Nanobody substitutions against a Pseudonocardia three-helix bundle protein

The starting design is a nanobody modelled against a three-helix bundle dimerization domain-containing protein from Pseudonocardia, and the target sequence may be just one domain of that protein.

Target: MTQTTHQSAFDDAEDRQVAEQLRDTEARLLDQYDGRAGVTADQVTQVIASVRDRFADARIRSFLPILVERATRQELDA

Starting design: QVQLQESGGGLVQAGDSLRLSCAASGRPISDLIMGWFRQAPGKEREFVAASSLSDYYADSVKGRFTISRNNAKNTVYLQMNSLKPEDTAVYYCVAADPADLNISVFNEKNFYWGQGTQVTVSS

Modelled complex:
Amino acid sequence: MTQTTHQSAFDDAEDRQVAEQLRDTEARLLDQYDGRAGVTADQVTQVIASVRDRFADARIRSFLPILVERATRQELDA
Amino acid sequence: QVQLQESGGGLVQAGDSLRLSCAASGRPISDLIMGWFRQAPGKEREFVAASSLSDYYADSVKGRFTISRNNAKNTVYLQMNSLKPEDTAVYYCVAADPADLNISVFNEKNFYWGQGTQVTVSS
């Protein structure tokens, strides 16, 4: 089990959809920063985890992949 | 402050296409996350699509609906193809300010919402 509490908590179709979109978003972020000077895959993964924790209580969960993508890029591009 | 006005709803038959428009004022949509939610009578509001750095879709509409923007007109669109009776709902345009991503609590109070446009798909 490589996933955090967000993955293990999903029980219905909407939550499974959000989990799948989050995994897709993480994969795209890792790909987008692959080979970028000064950014490692471990750093990308750590920032994604920190951002996901920031939004752990988001009430509009369907927006979570969008929030994670935007906030992760803001931190990595800073 | 952002004001959103949806248009383009109506009564169509199953299999038809329809394009919804959402005209925004107050701020350029190029600065915002734009999206669509829908609510059928007696049901909870559900996510349909959003346009940010990537486009996101609910599984129920993926492959049939397309979100797009025209920044010059400050308008976002939802192209709805292969409509089904299950798509019958009031469709709401939404906007979110990316600056609010720095707030430790983010929820639907941070969204701007339009008034909605009715889409009815008959069999």

Residues are numbered sequentially along each chain, without an antibody numbering scheme. The binder's Ile33 in CDR1, Phe37 and Phe47 in the framework, Ala50 in CDR2 and Phe111 in CDR3 gather around the target's Phe63. CDR2 lies against target helix residues Pro65, Ile66, Glu69, Arg70 and Arg73 and reaches across to Gln17, Gln21 and Arg28. CDR3 covers the target's Arg54, Phe55, Leu67 and Arg70, along with Arg59 and Ile60 in a loop.

All structures and binding effects described here are computed, and none has been measured in the laboratory. Each mutant is made from the running best, initially the starting design, and compared with it.

The first mutant combines Ser52 to Thr in CDR2 with Leu101 to Ile and Phe111 to Trp in CDR3, and likely disfavors complex formation. In the starting design, Ser52 hydrogen-bonds to target Arg70, Leu101 rests against target Phe55, Leu67 and Arg70, and Phe111 covers target Ile60 and Phe63. The mutant cannot be placed reliably on the target, so contacts cannot explain the loss. The starting design stays.

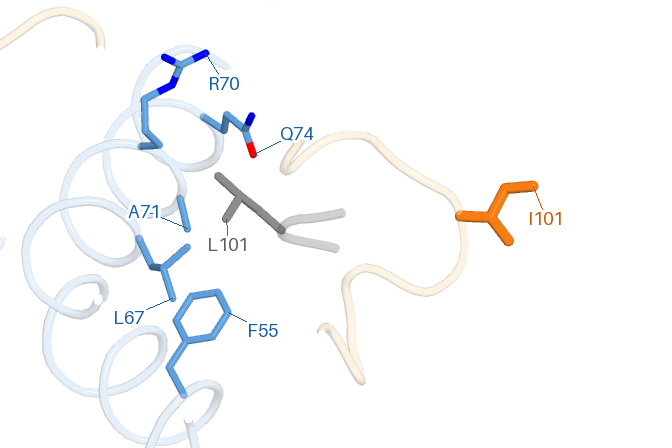
Leu101 to Ile near target Phe55, Leu67 and Arg70, with the mutant laid onto the earlier design's pose, the old side chain gray, the new one orange and target residues blue. Each close-up shows one of several predicted models, with close polar atoms joined by dashes; some don't hold up in repeat predictions, and the text doesn't count them.

It would seem that Ser52 to Asp, together with Ala96 to Leu and Pro98 to Tyr in CDR3, leaves affinity for the target much higher. Asp52 turns the hydrogen bond with target Arg70 into a salt bridge and also touches target Ile66. Leu96 lies against target Phe63, which alanine only grazed. Tyr98 spreads over target Leu67, Arg70, Ala71 and Gln74, where proline met only Arg70. Charge pairing and fuller burial may both help, though this mutant cannot separate them. All three substitutions enter the running best.

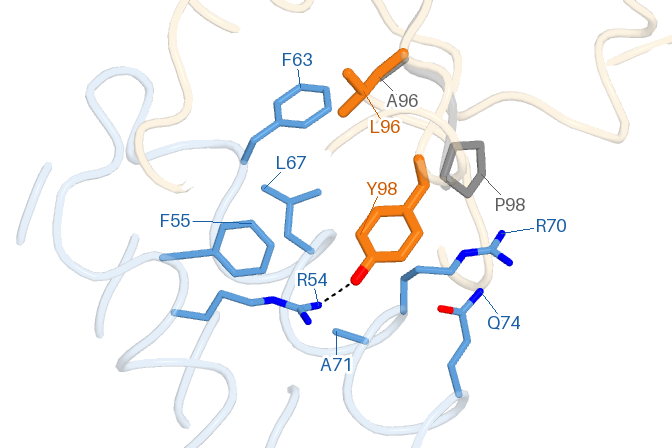
Pro98 to Tyr and Ala96 to Leu, with target Phe63, Leu67, Arg70, Ala71 and Gln74.

Computed for Ser104 to Asp in CDR3: essentially unaltered binding to the target. Serine only brushes target Arg54, and aspartate makes no lasting contact despite its complementary charge. The position appears too peripheral to exploit that arginine, and Ser104 stays.

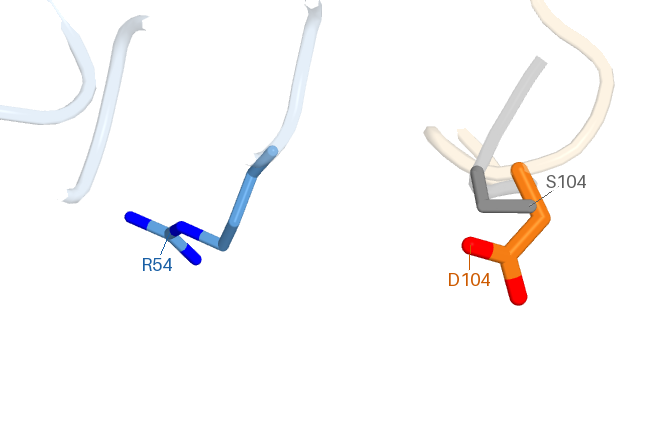
Ser104 to Asp beside target Arg54.

Returning Tyr98 to Pro likely disfavors complex formation strongly. Proline still touches target Arg70 and makes a backbone hydrogen bond to target Gln74, but it gives up the ring's cover of Leu67 and Ala71. This reversal isolates Tyr98 as an important part of the earlier gain, probably because it buries a broad stretch of helix. Tyrosine is retained.

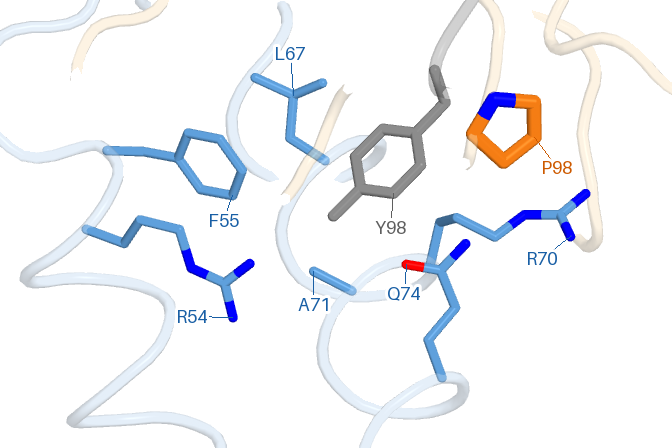
Tyr98 to Pro, with target Leu67, Arg70, Ala71 and Gln74.

It would seem that Ser54 to Lys in CDR2 leaves affinity much lower. Serine hydrogen-bonds to both Arg28 and Glu69 of the target. Lysine loses those bonds and brings its positive charge up against Arg28, while the binder's nearby Tyr56 loses its bonds to target Thr25 and Arg28. Repulsion and crowding probably disrupt a polar network that a small hydroxyl fits. Ser54 stays.

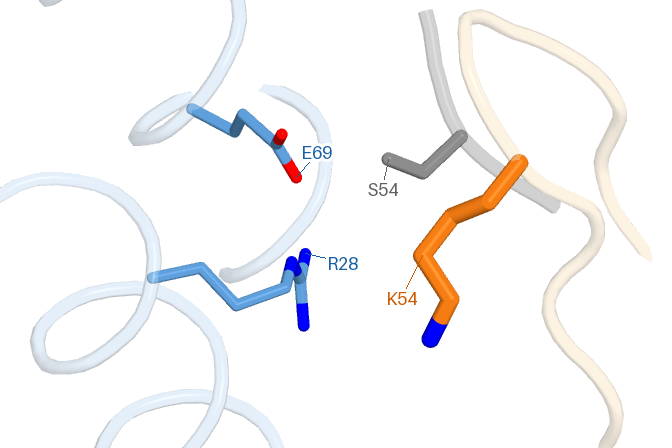
Ser54 to Lys, with target Arg28 and Glu69.

Computed for Tyr56 to Ala in CDR2: weaker binding to the target. Tyrosine hydrogen-bonds to target Thr25, Arg28 and Glu69 while leaning on Pro65 and Ile66, and alanine keeps only the Ile66 contact. The site appears to reward a ring with a polar tip, which can serve both kinds of surface. Tyr56 is kept.

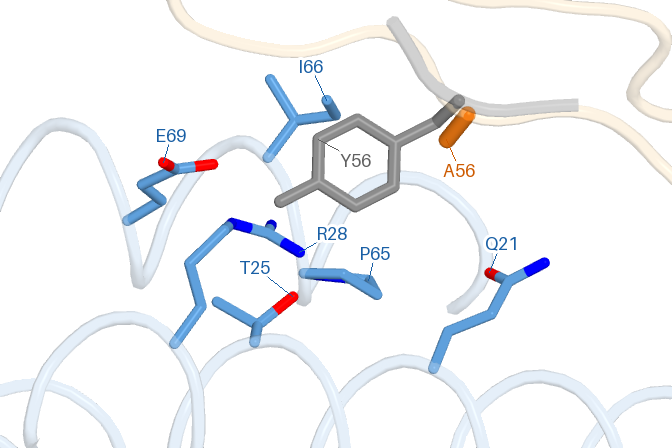
Tyr56 to Ala, with target Thr25, Arg28, Pro65, Ile66 and Glu69.

Leu53 to Ile and Tyr56 to Asp in CDR2, combined with Leu96 to Lys, likely disfavor complex formation strongly. No dependable bound structure emerges, so the new contacts are unknown. Leu53 normally lies along target Glu69, Arg70 and Arg73. Removing the Tyr56 ring or putting a charge against target Phe63 could each be costly, but neither is tested alone here. None of the substitutions is adopted.

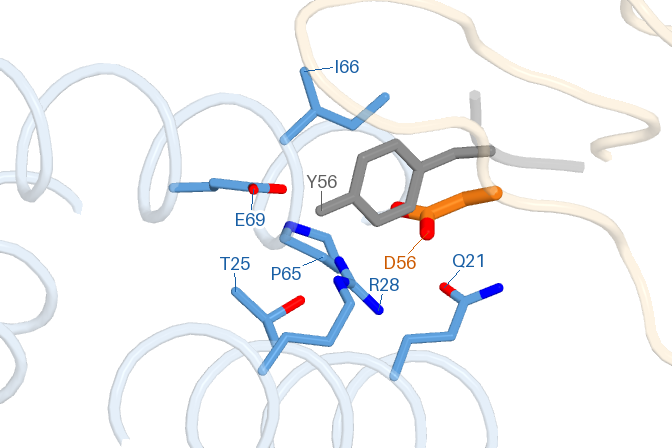
Tyr56 to Asp, with target Thr25, Arg28, Pro65, Ile66 and Glu69.

It would seem that Ser54 to Asn with Phe111 to Val leaves affinity much lower. Asparagine keeps the hydrogen bond to target Glu69 but misses Arg28. Valine still reaches target Ile60 but not Phe63, which also loses touch with the binder's Ile33, Phe47 and Ala50, although binder Val94 now meets it. Both the polar network and the hydrophobic cluster are disturbed, so either substitution could be responsible. The running best stands.

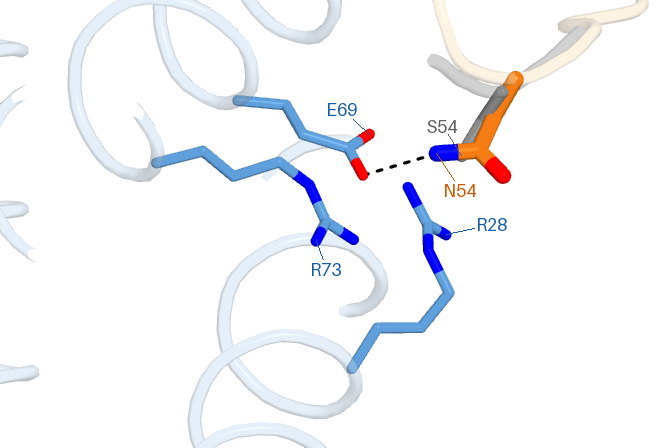
Ser54 to Asn, with target Arg28, Glu69 and Arg73.

Computed for Tyr98 to Glu: weaker binding to the target. Glutamate forms a salt bridge with target Arg70 and a hydrogen bond with Gln74, yet leaves Leu67 and Ala71 without the ring's cover. Polar bonds seem to repay only part of the lost packing, which would fit a smaller penalty than proline's. Tyr98 stays.

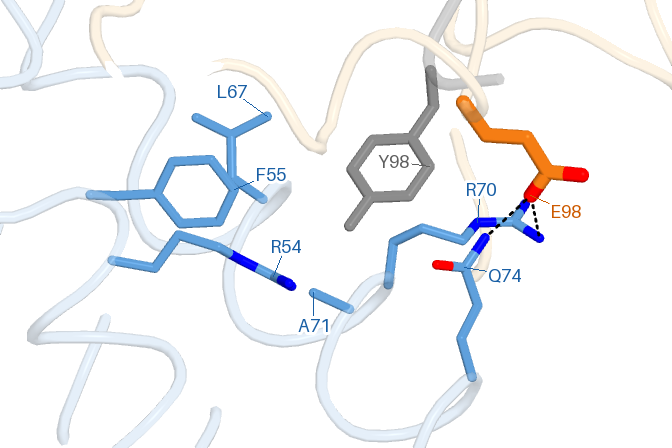
Tyr98 to Glu, with target Leu67, Arg70, Ala71 and Gln74.

Ile33 to Leu in CDR1 with Phe106 to Asn in CDR3 likely disfavors complex formation by a wide margin. Leu33 meets target Phe63 and Ile66 just as isoleucine does. Phe106 sits against target Ala58, Ile60, Phe63 and Leu67 and pairs its backbone with Arg59, whereas asparagine only hydrogen-bonds to the Ala58 backbone. A polar side chain in this greasy patch is the more plausible cause, though it is not isolated. Both are set aside.

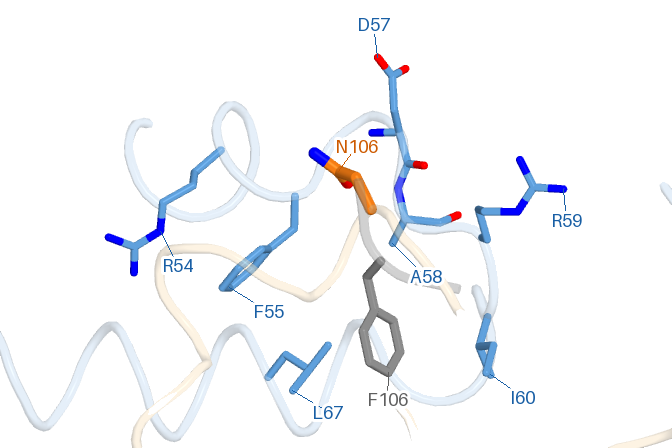
Phe106 to Asn, with target Ala58, Arg59, Ile60 and Leu67.

It would seem that Tyr57 to Lys in CDR2 with Phe106 to Leu leaves affinity about where it was. Residue 57 bonds to target Gln21 through its backbone, which lysine does equally well. Leu106 packs less widely than phenylalanine, keeping target Ala58, but its backbone now pairs with target Ile60 as well as Arg59. The trade may be roughly even, and the running best is unchanged.

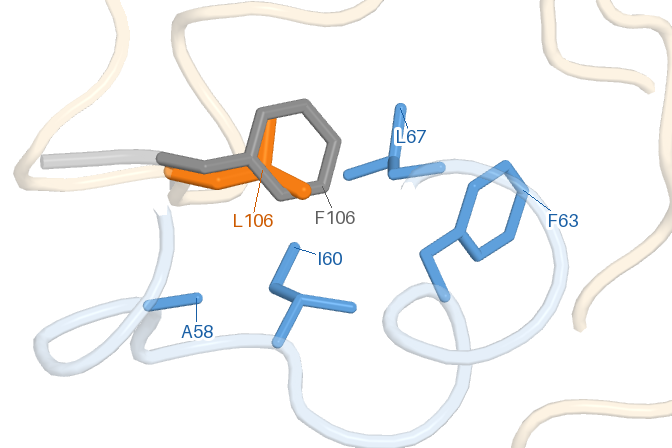
Phe106 to Leu, with target Ala58, Ile60, Phe63 and Leu67.

Computed for Tyr57 to Met with Val105 to Ile in CDR3: much the same binding to the target. The backbone bond to target Gln21 persists. Valine scarcely reaches target Arg59, and isoleucine finds no stable partner, so the extra carbon seems to bury nothing. Neither is carried forward.

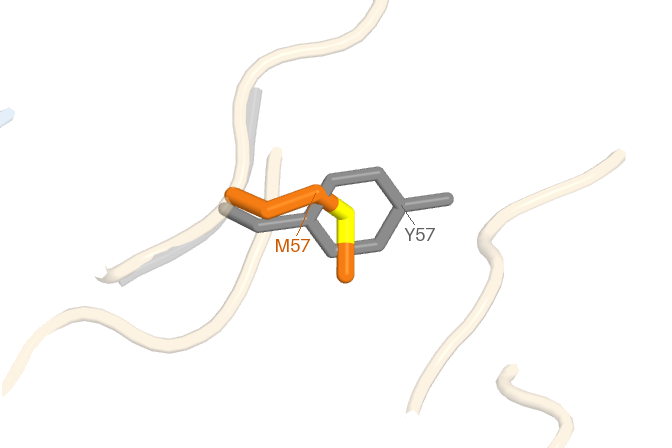
Tyr57 to Met, with no target residue near enough to be drawn.

Leu53 to Phe likely favors complex formation. Both side chains lie against target Glu69, Arg70 and Arg73, so no new partner accounts for the gain. A flat aromatic ring may cover these long side chains better, and could add cation–π attraction with the arginines. Phe53 joins the running best.

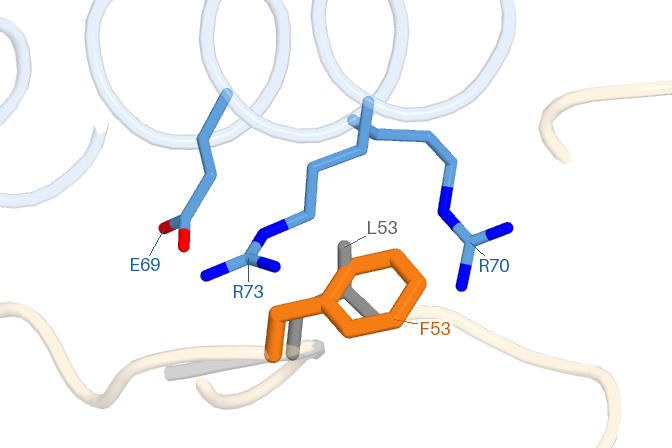
Leu53 to Phe, with target Glu69, Arg70 and Arg73.

It would seem that Phe53 to Ile, with Ile103 to Asn and Phe106 to Leu in CDR3, leaves affinity roughly where it was. Ile53 keeps the same target neighbours, while Asn103 gives up isoleucine's contacts with target Arg54 and Phe55. Leu106 trades target Phe63 for Ala58 and pairs its backbone with Arg59 and Ile60. Gains and losses may cancel, so the tie does not show that each substitution is harmless. None is kept.

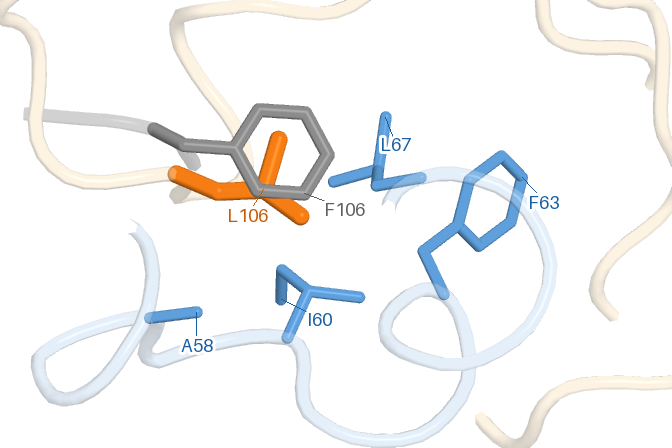
Phe106 to Leu, with target Ala58, Ile60, Phe63 and Leu67.

Computed for Phe53 to Leu, Tyr56 to Trp and Tyr57 to Trp together: much weaker binding to the target. Leu53 undoes the earlier gain, and Trp57 keeps the backbone bond to target Gln21. Trp56 packs broadly but loses tyrosine's hydrogen bonds to target Thr25, Arg28, Glu69 and the Pro65 backbone. As with alanine, the missing hydroxyl probably contributes, and bulk does not appear to replace it. The running best holds.

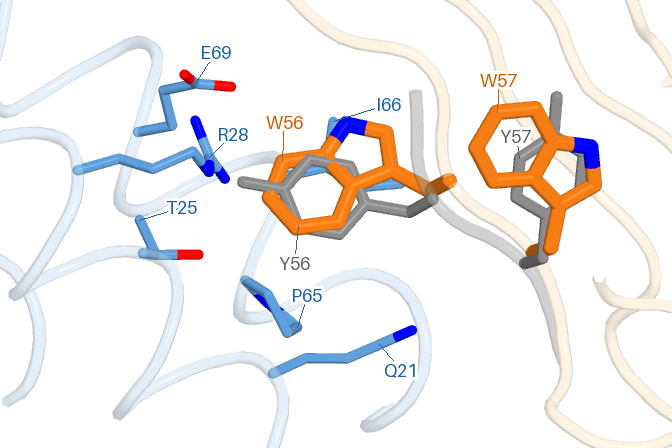
Tyr56 to Trp and Tyr57 to Trp, with target Gln21, Thr25, Arg28, Pro65 and Glu69.

Asp52 to Asn with Ser54 to Gly likely disfavors complex formation strongly. Asn52 still touches target Ile66, but the salt bridge to Arg70 becomes an ordinary hydrogen bond. Gly54 holds target Glu69 through its backbone and loses Arg28. Both changes plausibly weaken CDR2's polar anchoring, in unknown proportions, and both are dropped.

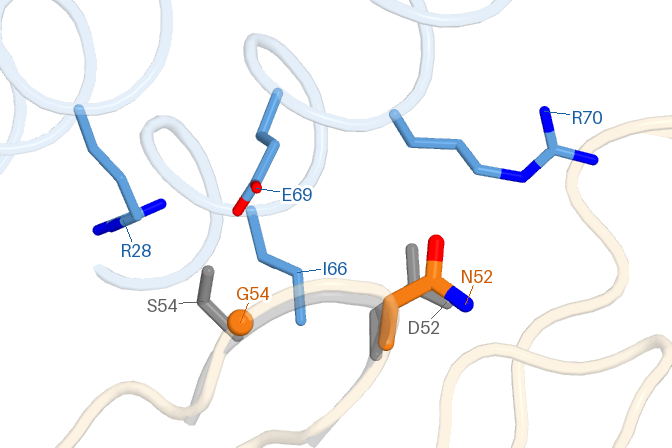
Asp52 to Asn and Ser54 to Gly, with target Arg28, Ile66, Glu69 and Arg70.

It would seem that Tyr57 to Val leaves affinity close to where it was. The backbone bond to target Gln21 survives once more, which suggests that the side chain here matters little. Tyr57 remains.

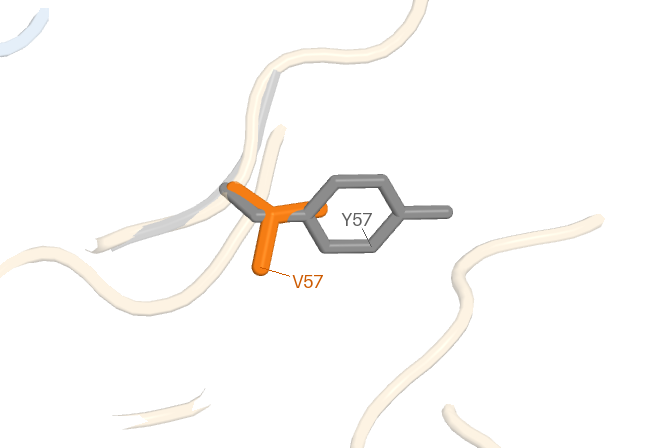
Tyr57 to Val, with no target residue within drawing range.

Computed for Asp59 to Leu in CDR2 with Tyr98 to His and Glu108 to Ile in CDR3: weaker binding to the target. Leu59 removes a negative charge near target Glu20 but loses the backbone bond to Gln17. Ile108 touches target Ile60, as glutamate does. His98 hydrogen-bonds to target Arg70 but no longer covers Leu67, Ala71 or Gln74. That fits the other losses at position 98, although histidine is not isolated. The running best is retained.

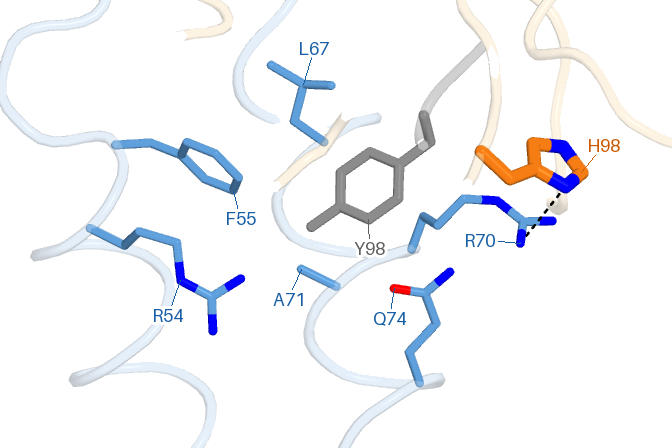
Tyr98 to His, with target Leu67, Arg70, Ala71 and Gln74.

Val105 to Pro with Phe106 to Leu likely favors complex formation. Proline settles against target Asp57, where valine had no stable contact. Leu106 lets go of target Phe63, packs against Ala58, Ile60 and Leu67, and pairs its backbone with Arg59 and Ile60. The binder's Leu96 also gains target Leu67, and its Leu101 takes over from Ile103 on target Phe55. Since Leu106 appeared earlier only in mutants that tied, proline may help by stiffening the loop for this pairing, but it is never tested alone. Both substitutions are carried forward.

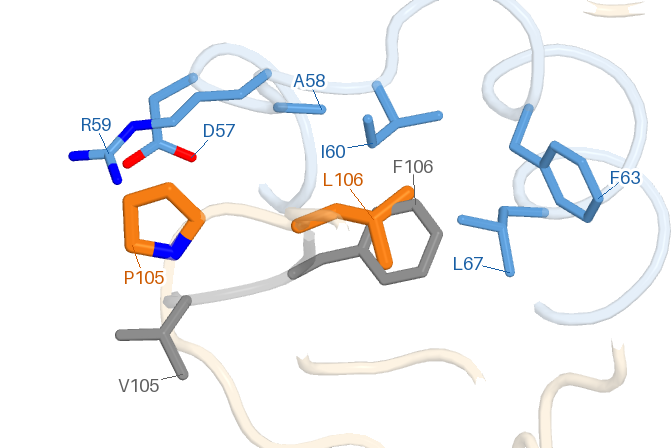
Phe106 to Leu and Val105 to Pro, with target Asp57, Ala58, Arg59, Ile60 and Leu67.

This mutant is the best design overall, with a confidently modelled interface and much tighter predicted binding than the starting design. It carries Ser52 to Asp, Leu53 to Phe, Ala96 to Leu, Pro98 to Tyr, Val105 to Pro and Phe106 to Leu.

Final design: QVQLQESGGGLVQAGDSLRLSCAASGRPISDLIMGWFRQAPGKEREFVAASDFSDYYADSVKGRFTISRNNAKNTVYLQMNSLKPEDTAVYYCVALDYADLNISPLNEKNFYWGQGTQVTVSS

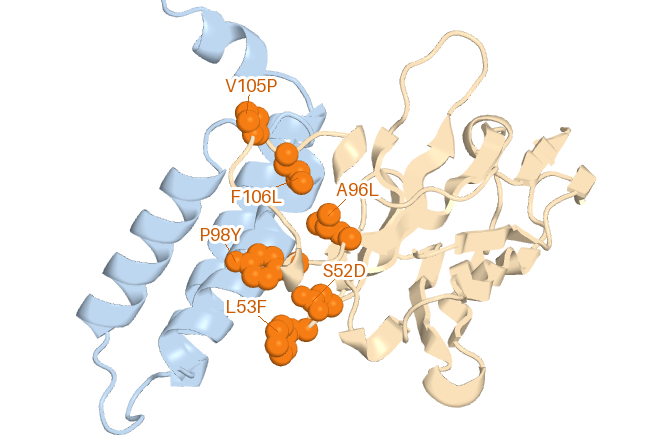
The whole final complex, with the target pale blue, the binder pale orange and the side chains that differ from the start shown as orange spheres.

The predictions favor a binder that covers the target's Ile60, Phe63, Ile66 and Leu67 with hydrophobic side chains, here Ile33, Phe37, Phe47, Leu96, Leu106 and Phe111. Along the target helix bearing Arg70, they favor aromatic rings at binder positions 53 and 98, with the clearest evidence for Tyr98, and probably a negative charge at 52. The target's Thr25, Arg28 and Glu69 are best served by hydroxyls, a small one from binder Ser54 and a ring-borne one from Tyr56. The target loop from Asp57 to Ile60 offers backbone pairing, which the binder's Pro105 and Leu106 together seem to suit.

Binder position 57 tolerates varied side chains, and an acid at 104 brings no predicted gain. The changes to avoid are a positive charge beside target Arg28, loss of the tyrosine at binder position 56 or 98 and, on evidence from combined substitutions only, polar or undersized side chains in the cluster around target Phe63.